# Mutating a minibinder against a Sphingomonadaceae endonuclease domain-containing protein

The target, an endonuclease domain-containing protein from Sphingomonadaceae (possibly a single domain of it): MTLPEGLLWQALRQRPNGFKFRRQHPAGIYILDFYCAVVRLAIEVDGSSHDGPDALRHDAARTHWLTAQGVTVLRITAADILRDLPAVVDHIISHSQRLLPLHRSPCRGGMITSGTRQIAHVPPPAH

The starting minibinder, 93 residues long: MLEELFKKAYEKLKEEGLNRILNLLEEVIKNAEYIEEGEEEDSNPGYGYINFTSPDYDAEISFRREGGKLYAQVVIYYKDEAIDSVRILLEEQ

Structure prediction before any mutation:
């Protein structure tokens, strides 16, 4: 995990505005840097890209496949993370909030104990 | 229905002898404090997920139809990082 990825993860793991992000989420043949399941948002840090035509074609195929699976892909540059991490996090949260009304309500209640605490930090998607 | 798909996925894990991830899944479910479900409404029908959250571990089971075949993916997370996963075929077309 690169320094920019590590900085972003430190922020995203705090569940900003209640959004839960996963690291290294498997999706088909791809591994997503960060992923928020409730809004099906993948965050890809541009700094792990490789130069050349093959890298560009692979990025396009990856995005096409993920989009076909209902996953929105948001690319963030390593430079932006290093320059202004709070702004990057705000951007990700704004994107997540805009996606939230497009998805089904995530939950029909907690199970045995404190499930409601996690709901209180992330509103369910509206229908 | 997500409950029926979950039961089918669980039985498939047993049938295929995927004991490591089955045991992890069972332990997370046993200790779960919260369950989250989501379903896709749009042109990608059949997508859905169930996530079980315990203190340090989550187990997510997601369902997706590709080319008429229905797949389940099980992912185990430790502190929100994926540490194990499997993708299994639930239904042929």
């Amino acid at each position: 995990m690169t320094l920019p990825e590590g900085l972003l993860w430190q922020a995203l793991r705090q569940r900003p505005n209640g959004f839960k992000f996963r690291r290294q989420h498997p999706a088909g043949i791809y591994i997503l840097d960060f992923y928020c399941a409730v809004v099906r948002l993948a965050i890809e840090v541009d700094g792990s890209s490789h130069d050349g035509p093959d890298a560009l074609r692979h990025d396009a195929a990856r995005t096409h496949w993920l989009t076909a699976q209902g996953v929105t892909v948001l690319r963030i540059t390593a430079a932006d993370i290093l320059r202004d991490l709070p702004a990057v996090v705000d951007h990700i949260i704004s994107h997540s909030q805009r996606l939230l009304p497009l998805h089904r309500s995530p939950c029909r209640g907690g199970m045995i104990t404190s499930g409601t605490r996690q709901i209180a930090h992330v509103p369910p998607p509206a229908h | 229905m997500l409950e029926e798909l979950f039961k089918k996925a669980y039985e498939k894990l047993k049938e295929e002898g995927l004991n490591r991830i089955l045991n992890l899944l069972e332990e997370v479910i046993k200790n779960a404090e919260y369950i989250e479900e989501g379903e896709e409404e749009d042109s990608n029908p059949g997508y859905g997920y169930i996530n079980f959250t315990s203190p340090d571990y989550d187990a997510e089971i997601s369902f997706r139809r590709e080319g008429g075949k229905l797949y389940a993916q099980v992912v185990i997370y430790y502190k929100d990082e994926a540490i194990d996963s499997v993708r299994i075929l639930l239904e042929e077309q």

All structures and effects on binding described here were computed, not measured.

The site centred on a target strand carrying R22, R23, H25 and P26. The binder's acidic D58, D80 and E81 formed salt bridges with a basic patch made of target R15, K20, R22 and R23. Binder Y77 lay against target R22, while binder Q73, V75 and S85 gathered around target P26. Below, residues belong to the binder unless assigned to the target. Each mutant was made from the incumbent, the best design up to that point.

1. The mutant E33N, E36K, R64Y, E66H was predicted to have lower affinity than the starting design. R64 had hydrogen-bonded to the side chain and backbone of target Q69, whereas Y64 rested on target G28 and W65. H66 gained a hydrogen bond to target W65, but the pose moved and N51 lost its bond to target R22. The new ring contacts may not have repaid the lost polar ones.

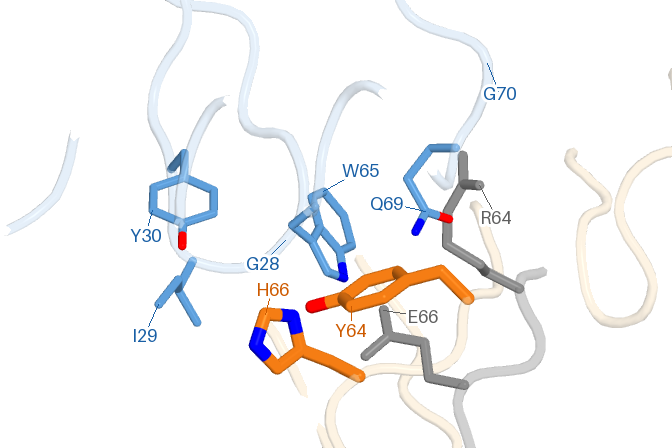
R64Y and E66H near target G28, W65 and Q69, with old side chains gray, new ones orange and target residues blue. Here and below, any dashes link polar atoms that lie close in one sampled model; a bond that most other predictions lack is treated as absent in the text.

2. Y34L with Y49R improved predicted affinity, and this mutant became the incumbent. On strand 2, Y49 had only grazed target A37 and V38, while R49 packed against both, perhaps helped by its long, flexible side chain. L34 gave up the tyrosine's contact with target G110. The share of each mutation could not be separated.

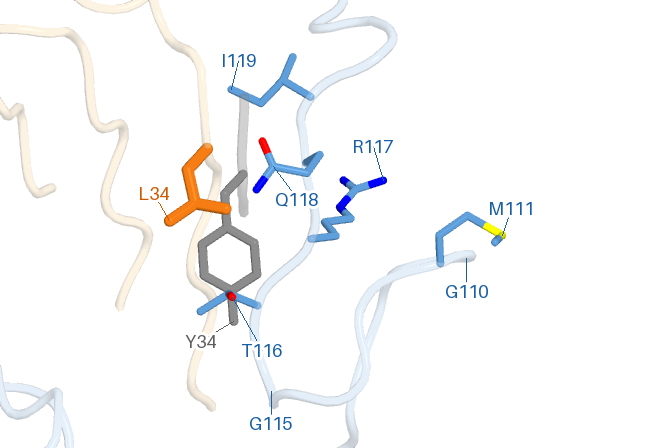
Y34L with target G110, M111 and Q118.

3. Next came E33K, L34Y, P55K and S85H. Modelled binding was enhanced, and all were carried forward, restoring tyrosine at position 34. On strand 5, H85 lay against target P26 as serine had, possibly offering the proline ring a broader surface. The other new residues made no lasting contact, and the shifted pose cost E36 a salt bridge to target K20, so the contacts explained little of the gain.

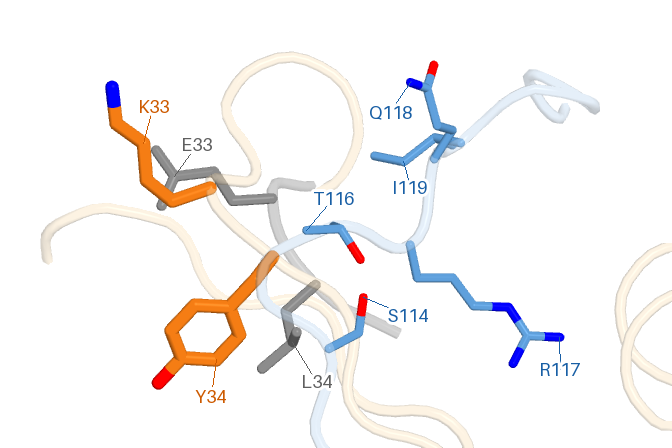
L34Y and E33K with target S114, R117 and Q118.

4. Given F6W and E36Y, the mutant was expected to fall short of the incumbent in binding. On helix 1, W6 extended the old contact with target P123 to target P124 and P125, while Y36 met target M111 as glutamate had. The pose moved, and no specific lost contact accounted for the decline.

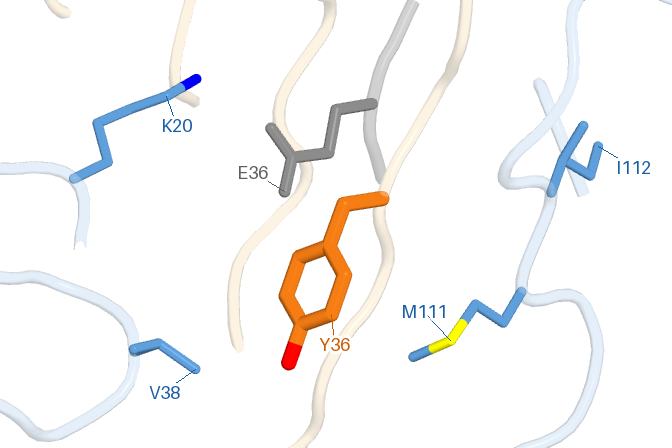
E36Y with target K20, V38, M111 and I112.

5. With A32F and H85M, predicted binding deteriorated sharply. Loop position 32 had no stable target contact before or after. M85 still touched target P26, but the binder shifted and Q73 no longer packed against that proline. Methionine may have suited this cluster less well, or the bulky F32 may have disturbed its loop.

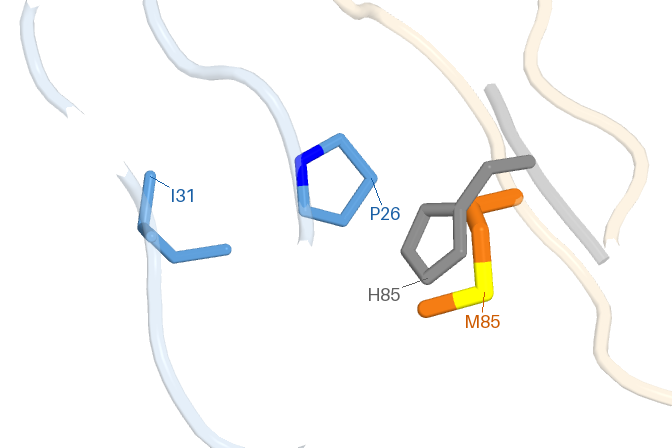
H85M with target P26 and I31.

6. The mutant E39R, E41Q, D42E, A82L was predicted to lose affinity. L82 kept alanine's backbone hydrogen bond to target R23 and added packing against target Q24 and P26. However, R39 brought a positive charge near target R117, where glutamate had made no regular contact. Repulsion may have outweighed the added packing.

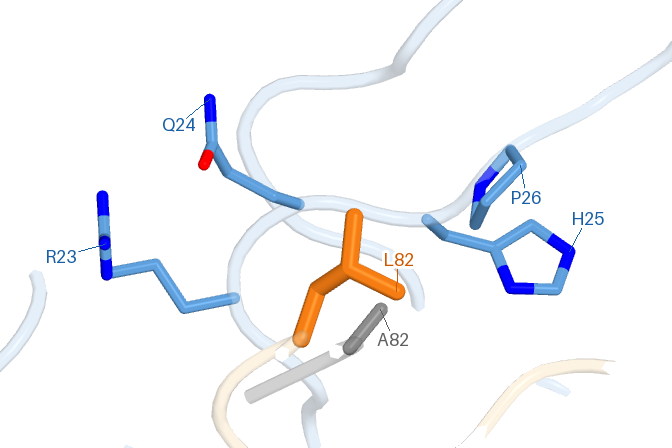
A82L with target R23, Q24, H25 and P26.

7. E3N, E26Q, E66D and Y77K together greatly weakened predicted affinity, and the mutant could not be placed reliably on the target. Of the replaced residues, only Y77 on strand 4 had been firmly engaged, lying against target R22 and hydrogen-bonding to target H25. Exchanging its ring for a positive charge beside an arginine was the likeliest cause, though it was not tested alone.

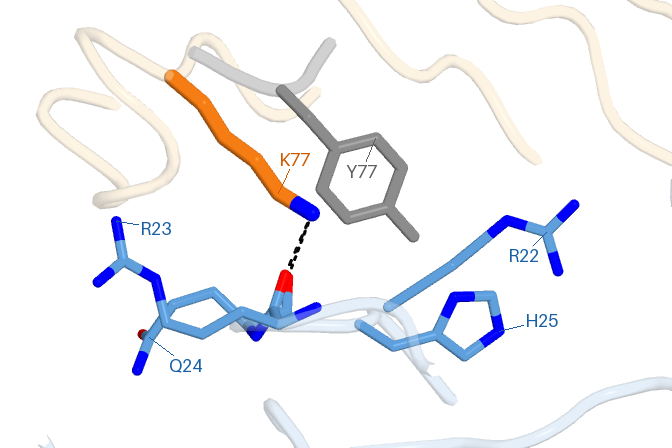
Y77K with target R22, R23, Q24 and H25.

8. Here K7N and F52S were examined. Computed binding was diminished. Position 7 did not engage the target, and F52 on strand 2 had merely brushed target I119. Yet the pose changed, I35 left target I119, and both the N51 hydrogen bond and the D58 packing at target R22 disappeared. Phenylalanine may have braced the binder's sheet in a way that a small, polar serine could not.

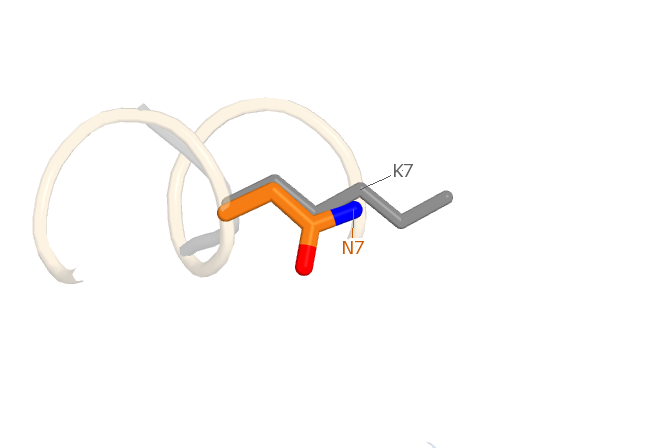
K7N, with the old binder laid onto the new pose and no target residue near enough to draw.

9. Given G46Y and S62V, the mutant was expected to surpass the incumbent in binding, and both mutations were kept. Neither loop position 46 nor strand position 62 held a target contact before or after, and the new pose even brought R49 near the like-charged target R22. The contacts did not explain the gain. Valine favors strands and replacing glycine restricts a loop, so an effect on the binder's shape was plausible.

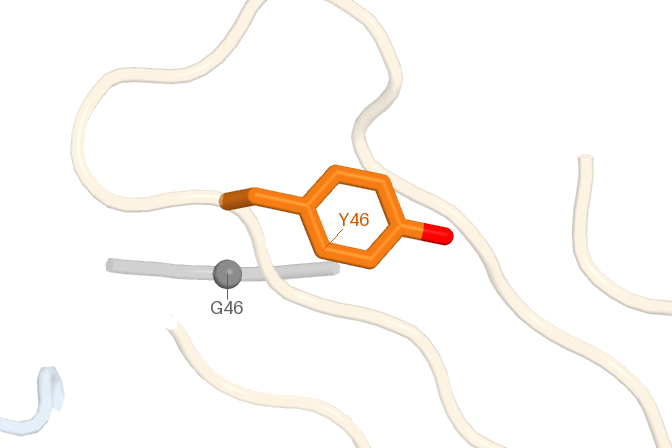
G46Y, with no target residue near enough to draw.

10. With I21L and V75T, modelled binding fell far below the incumbent's. Position 21 on helix 2 stayed out of the interface. T75 on strand 4 still met target P26, and E60 even gained a salt bridge to target R22. Threonine resembles valine in shape, but its hydroxyl may have been a poor partner for the nonpolar proline ring. An internal effect of I21L also remained possible.

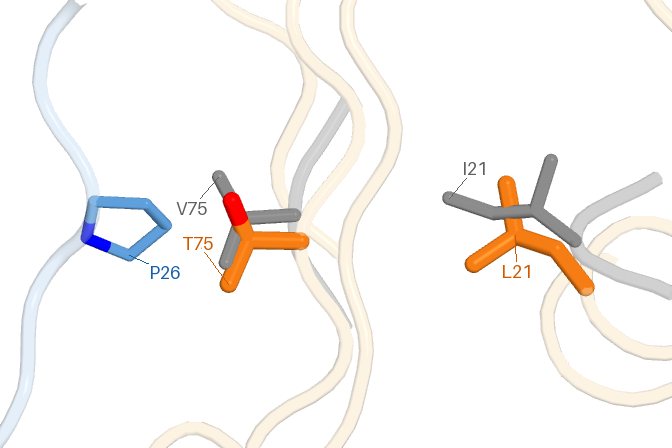
V75T and I21L with target P26.

11. The mutant Q73L, V75T was predicted to have much lower affinity. Q73 had packed against target P26 and hydrogen-bonded to its backbone. Leucine, whose side chain cannot form such a bond, kept neither contact. Because T75 again sat against the proline, the cost of Q73L alone was unknown.

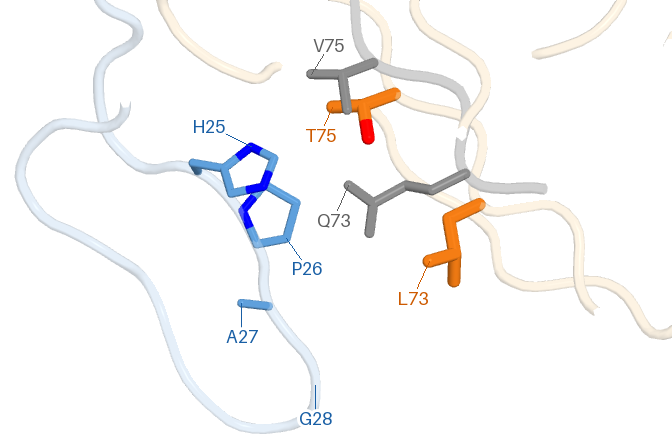
Q73L and V75T with target H25, P26, A27 and G28.

12. E36M, E40M, F52Y and V75M together severely weakened computed affinity. M36 reached target C107, and M75 touched target H25 as well as P26. But M40 forfeited the salt bridge to target R40, and Y52 left target A120. As the binder moved, Q73 lost its bond to target P26 and D80 its salt bridge to target R22. Extra nonpolar contact appeared a poor exchange for these pairings.

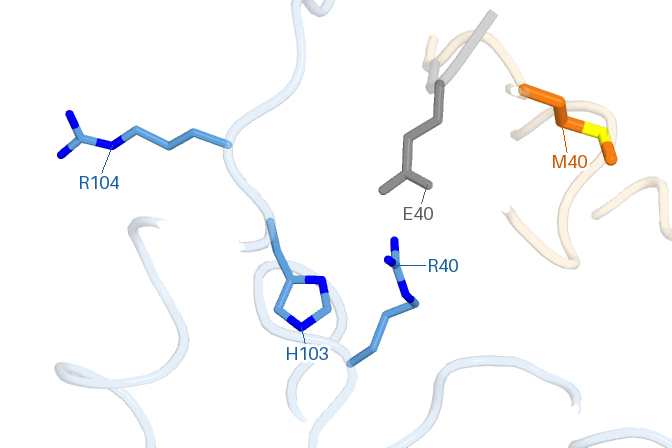
E40M with target R40, H103 and R104.

13. Next came K33Y and F52V. Predicted binding was greatly diminished. Y33 preserved the backbone hydrogen bond that K33 made to target I112 in the incumbent, and added contact with target M111. V52 lost phenylalanine's packing against target A120, while Y47 and R49 came away from target R40 and A37, respectively. Valine may have been too small to hold that arrangement.

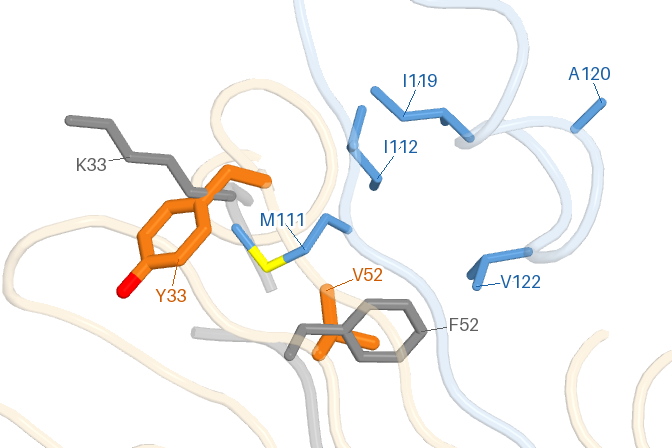
K33Y and F52V with target M111, I112 and A120.

14. Given I35A and Q73M, the mutant was expected to fall far short of the incumbent in binding. On strand 1, I35 had rested against target I112 and A120, whereas alanine only skimmed target I119. M73 touched target P26 and G28 but lacked glutamine's hydrogen bond, and the salt bridge from E40 to target R40 also broke. Either mutation could have been responsible.

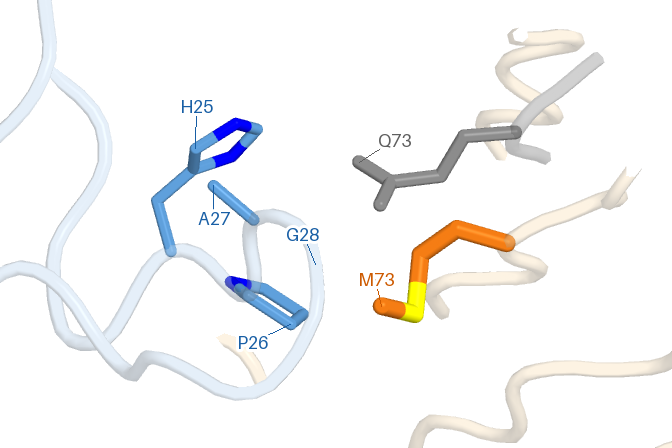
Q73M with target H25, P26, A27 and G28.

15. With I29V and F52R, computed binding deteriorated steeply. V29 on helix 2 gained contact with target P123 and P124. R52 gave up the packing against target A120, and N51 lost its bond to target R22. A charged side chain was probably a poor substitute for the hydrophobic ring.

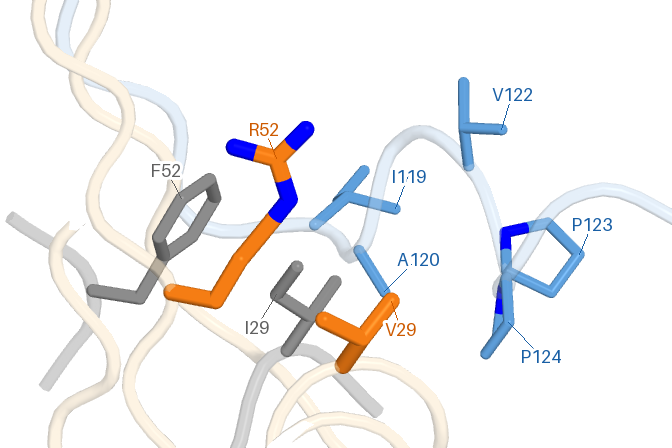
I29V and F52R with target A120, V122, P123 and P124.

16. The mutant K33E, G38Y, V75T, H85S was predicted to have reduced affinity. Y38 gained packing and a hydrogen bond to the backbone of target H103, but E33 lost the backbone link to target I112. Although T75 and S85 stayed against target P26, the Q73 hydrogen bond moved from that proline to target G28, and D80 lost its salt bridge to target R22. A gain at the edge seemed not to offset these disruptions.

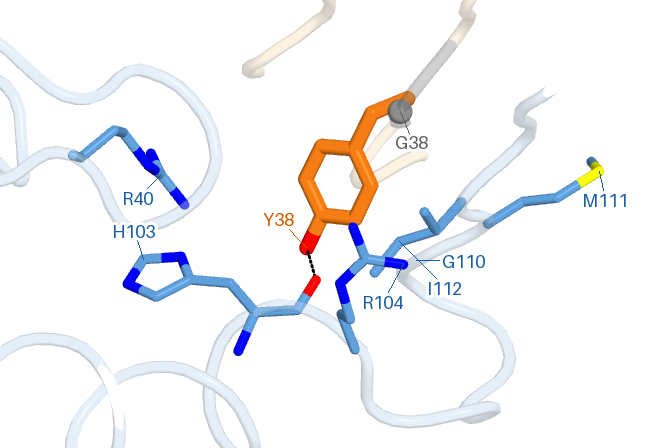
G38Y with target R40, H103 and R104.

17. F6Y, E39D, E40V and A82E together weakened predicted affinity by a large margin, leaving no dependable model of the complex. V40 removed the charge that had paired with target R40, and E82 put an acid where alanine's backbone had bonded to target R23. Without a trustworthy pose, the cause stayed unresolved.

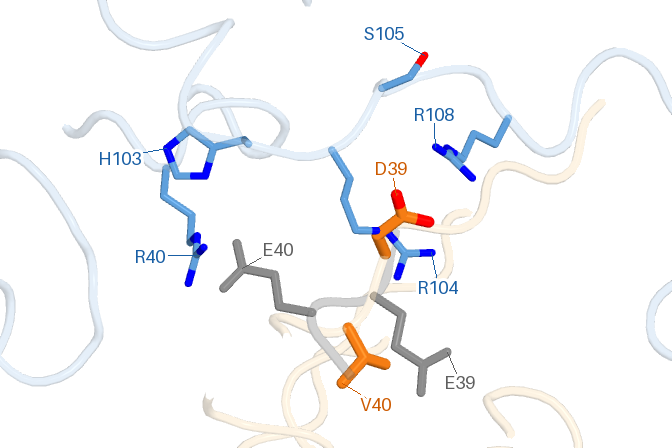
E39D and E40V, laid onto the earlier design's pose, with target R40, R104 and R108.

18. Here Y10K, K33E, E37A and E39V were examined. Modelled binding was diminished. V39 found target V122, but K10 lost tyrosine's contact with target P123, E33 lost the backbone bond to target I112, and A37 could not keep glutamate's salt bridge to target R117. The new hydrophobic contact apparently did not compensate.

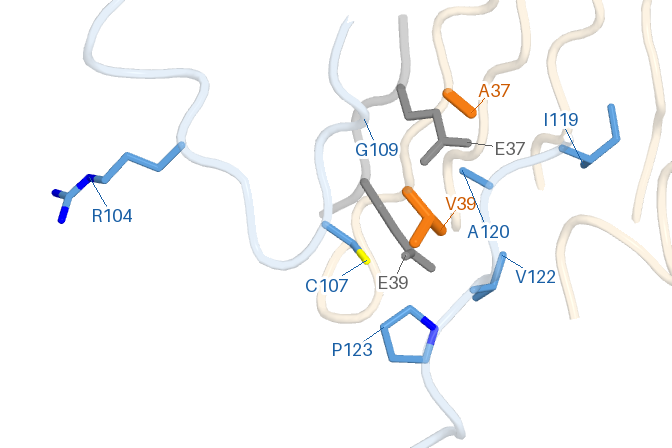
E37A and E39V with target G109, A120 and V122.

The best design was mutant 9, which was predicted to bind far better than the start. It carried E33K, G46Y, Y49R, P55K, S62V and S85H, none of which was tested singly.

Its sequence: MLEELFKKAYEKLKEEGLNRILNLLEEVIKNAKYIEEGEEEDSNPYYGRINFTSKDYDAEIVFRREGGKLYAQVVIYYKDEAIDHVRILLEEQ

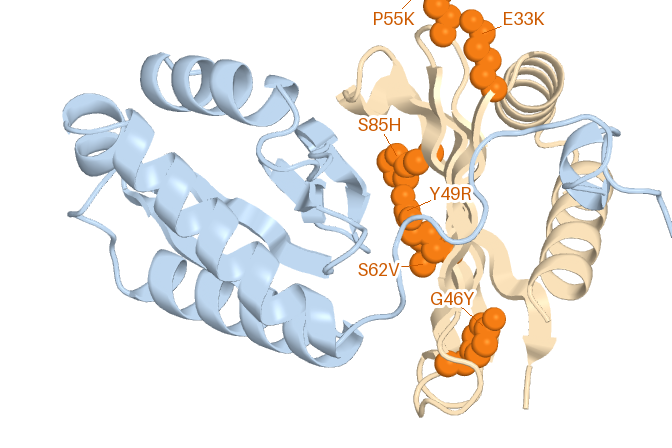
The whole final complex, with the target pale blue, the binder pale orange and side chains that differ from the start shown as orange spheres.

The predictions favored acidic side chains facing this target's basic surface. In the confidently modelled final interface, D58 paired with target K20 and R22, D80 with target R15 and R22, E81 with target R23, E37 with target R117, and E40 with target R40. The aromatic Y77 and polar N51 also held target R22. Backbone hydrogen bonds joined D80 and A82 to target R23, and K33 to target I112.

Around target P26, the favored combination was a hydrogen-bonding glutamine at 73, a compact, nonpolar valine at 75 and histidine at 85. Toward the target's C-terminal end, it was bulky hydrophobic packing, with I35 and F52 against target A120 and Y10 against target P123.

The predictions argued against replacing F52, Q73 or V75, removing paired acids, or placing a positive charge at 39 or 77, although each warning came from combined mutations, and R49 was tolerated near target R22. Added contacts at the rim generally did not rescue mutants that had lost established ones.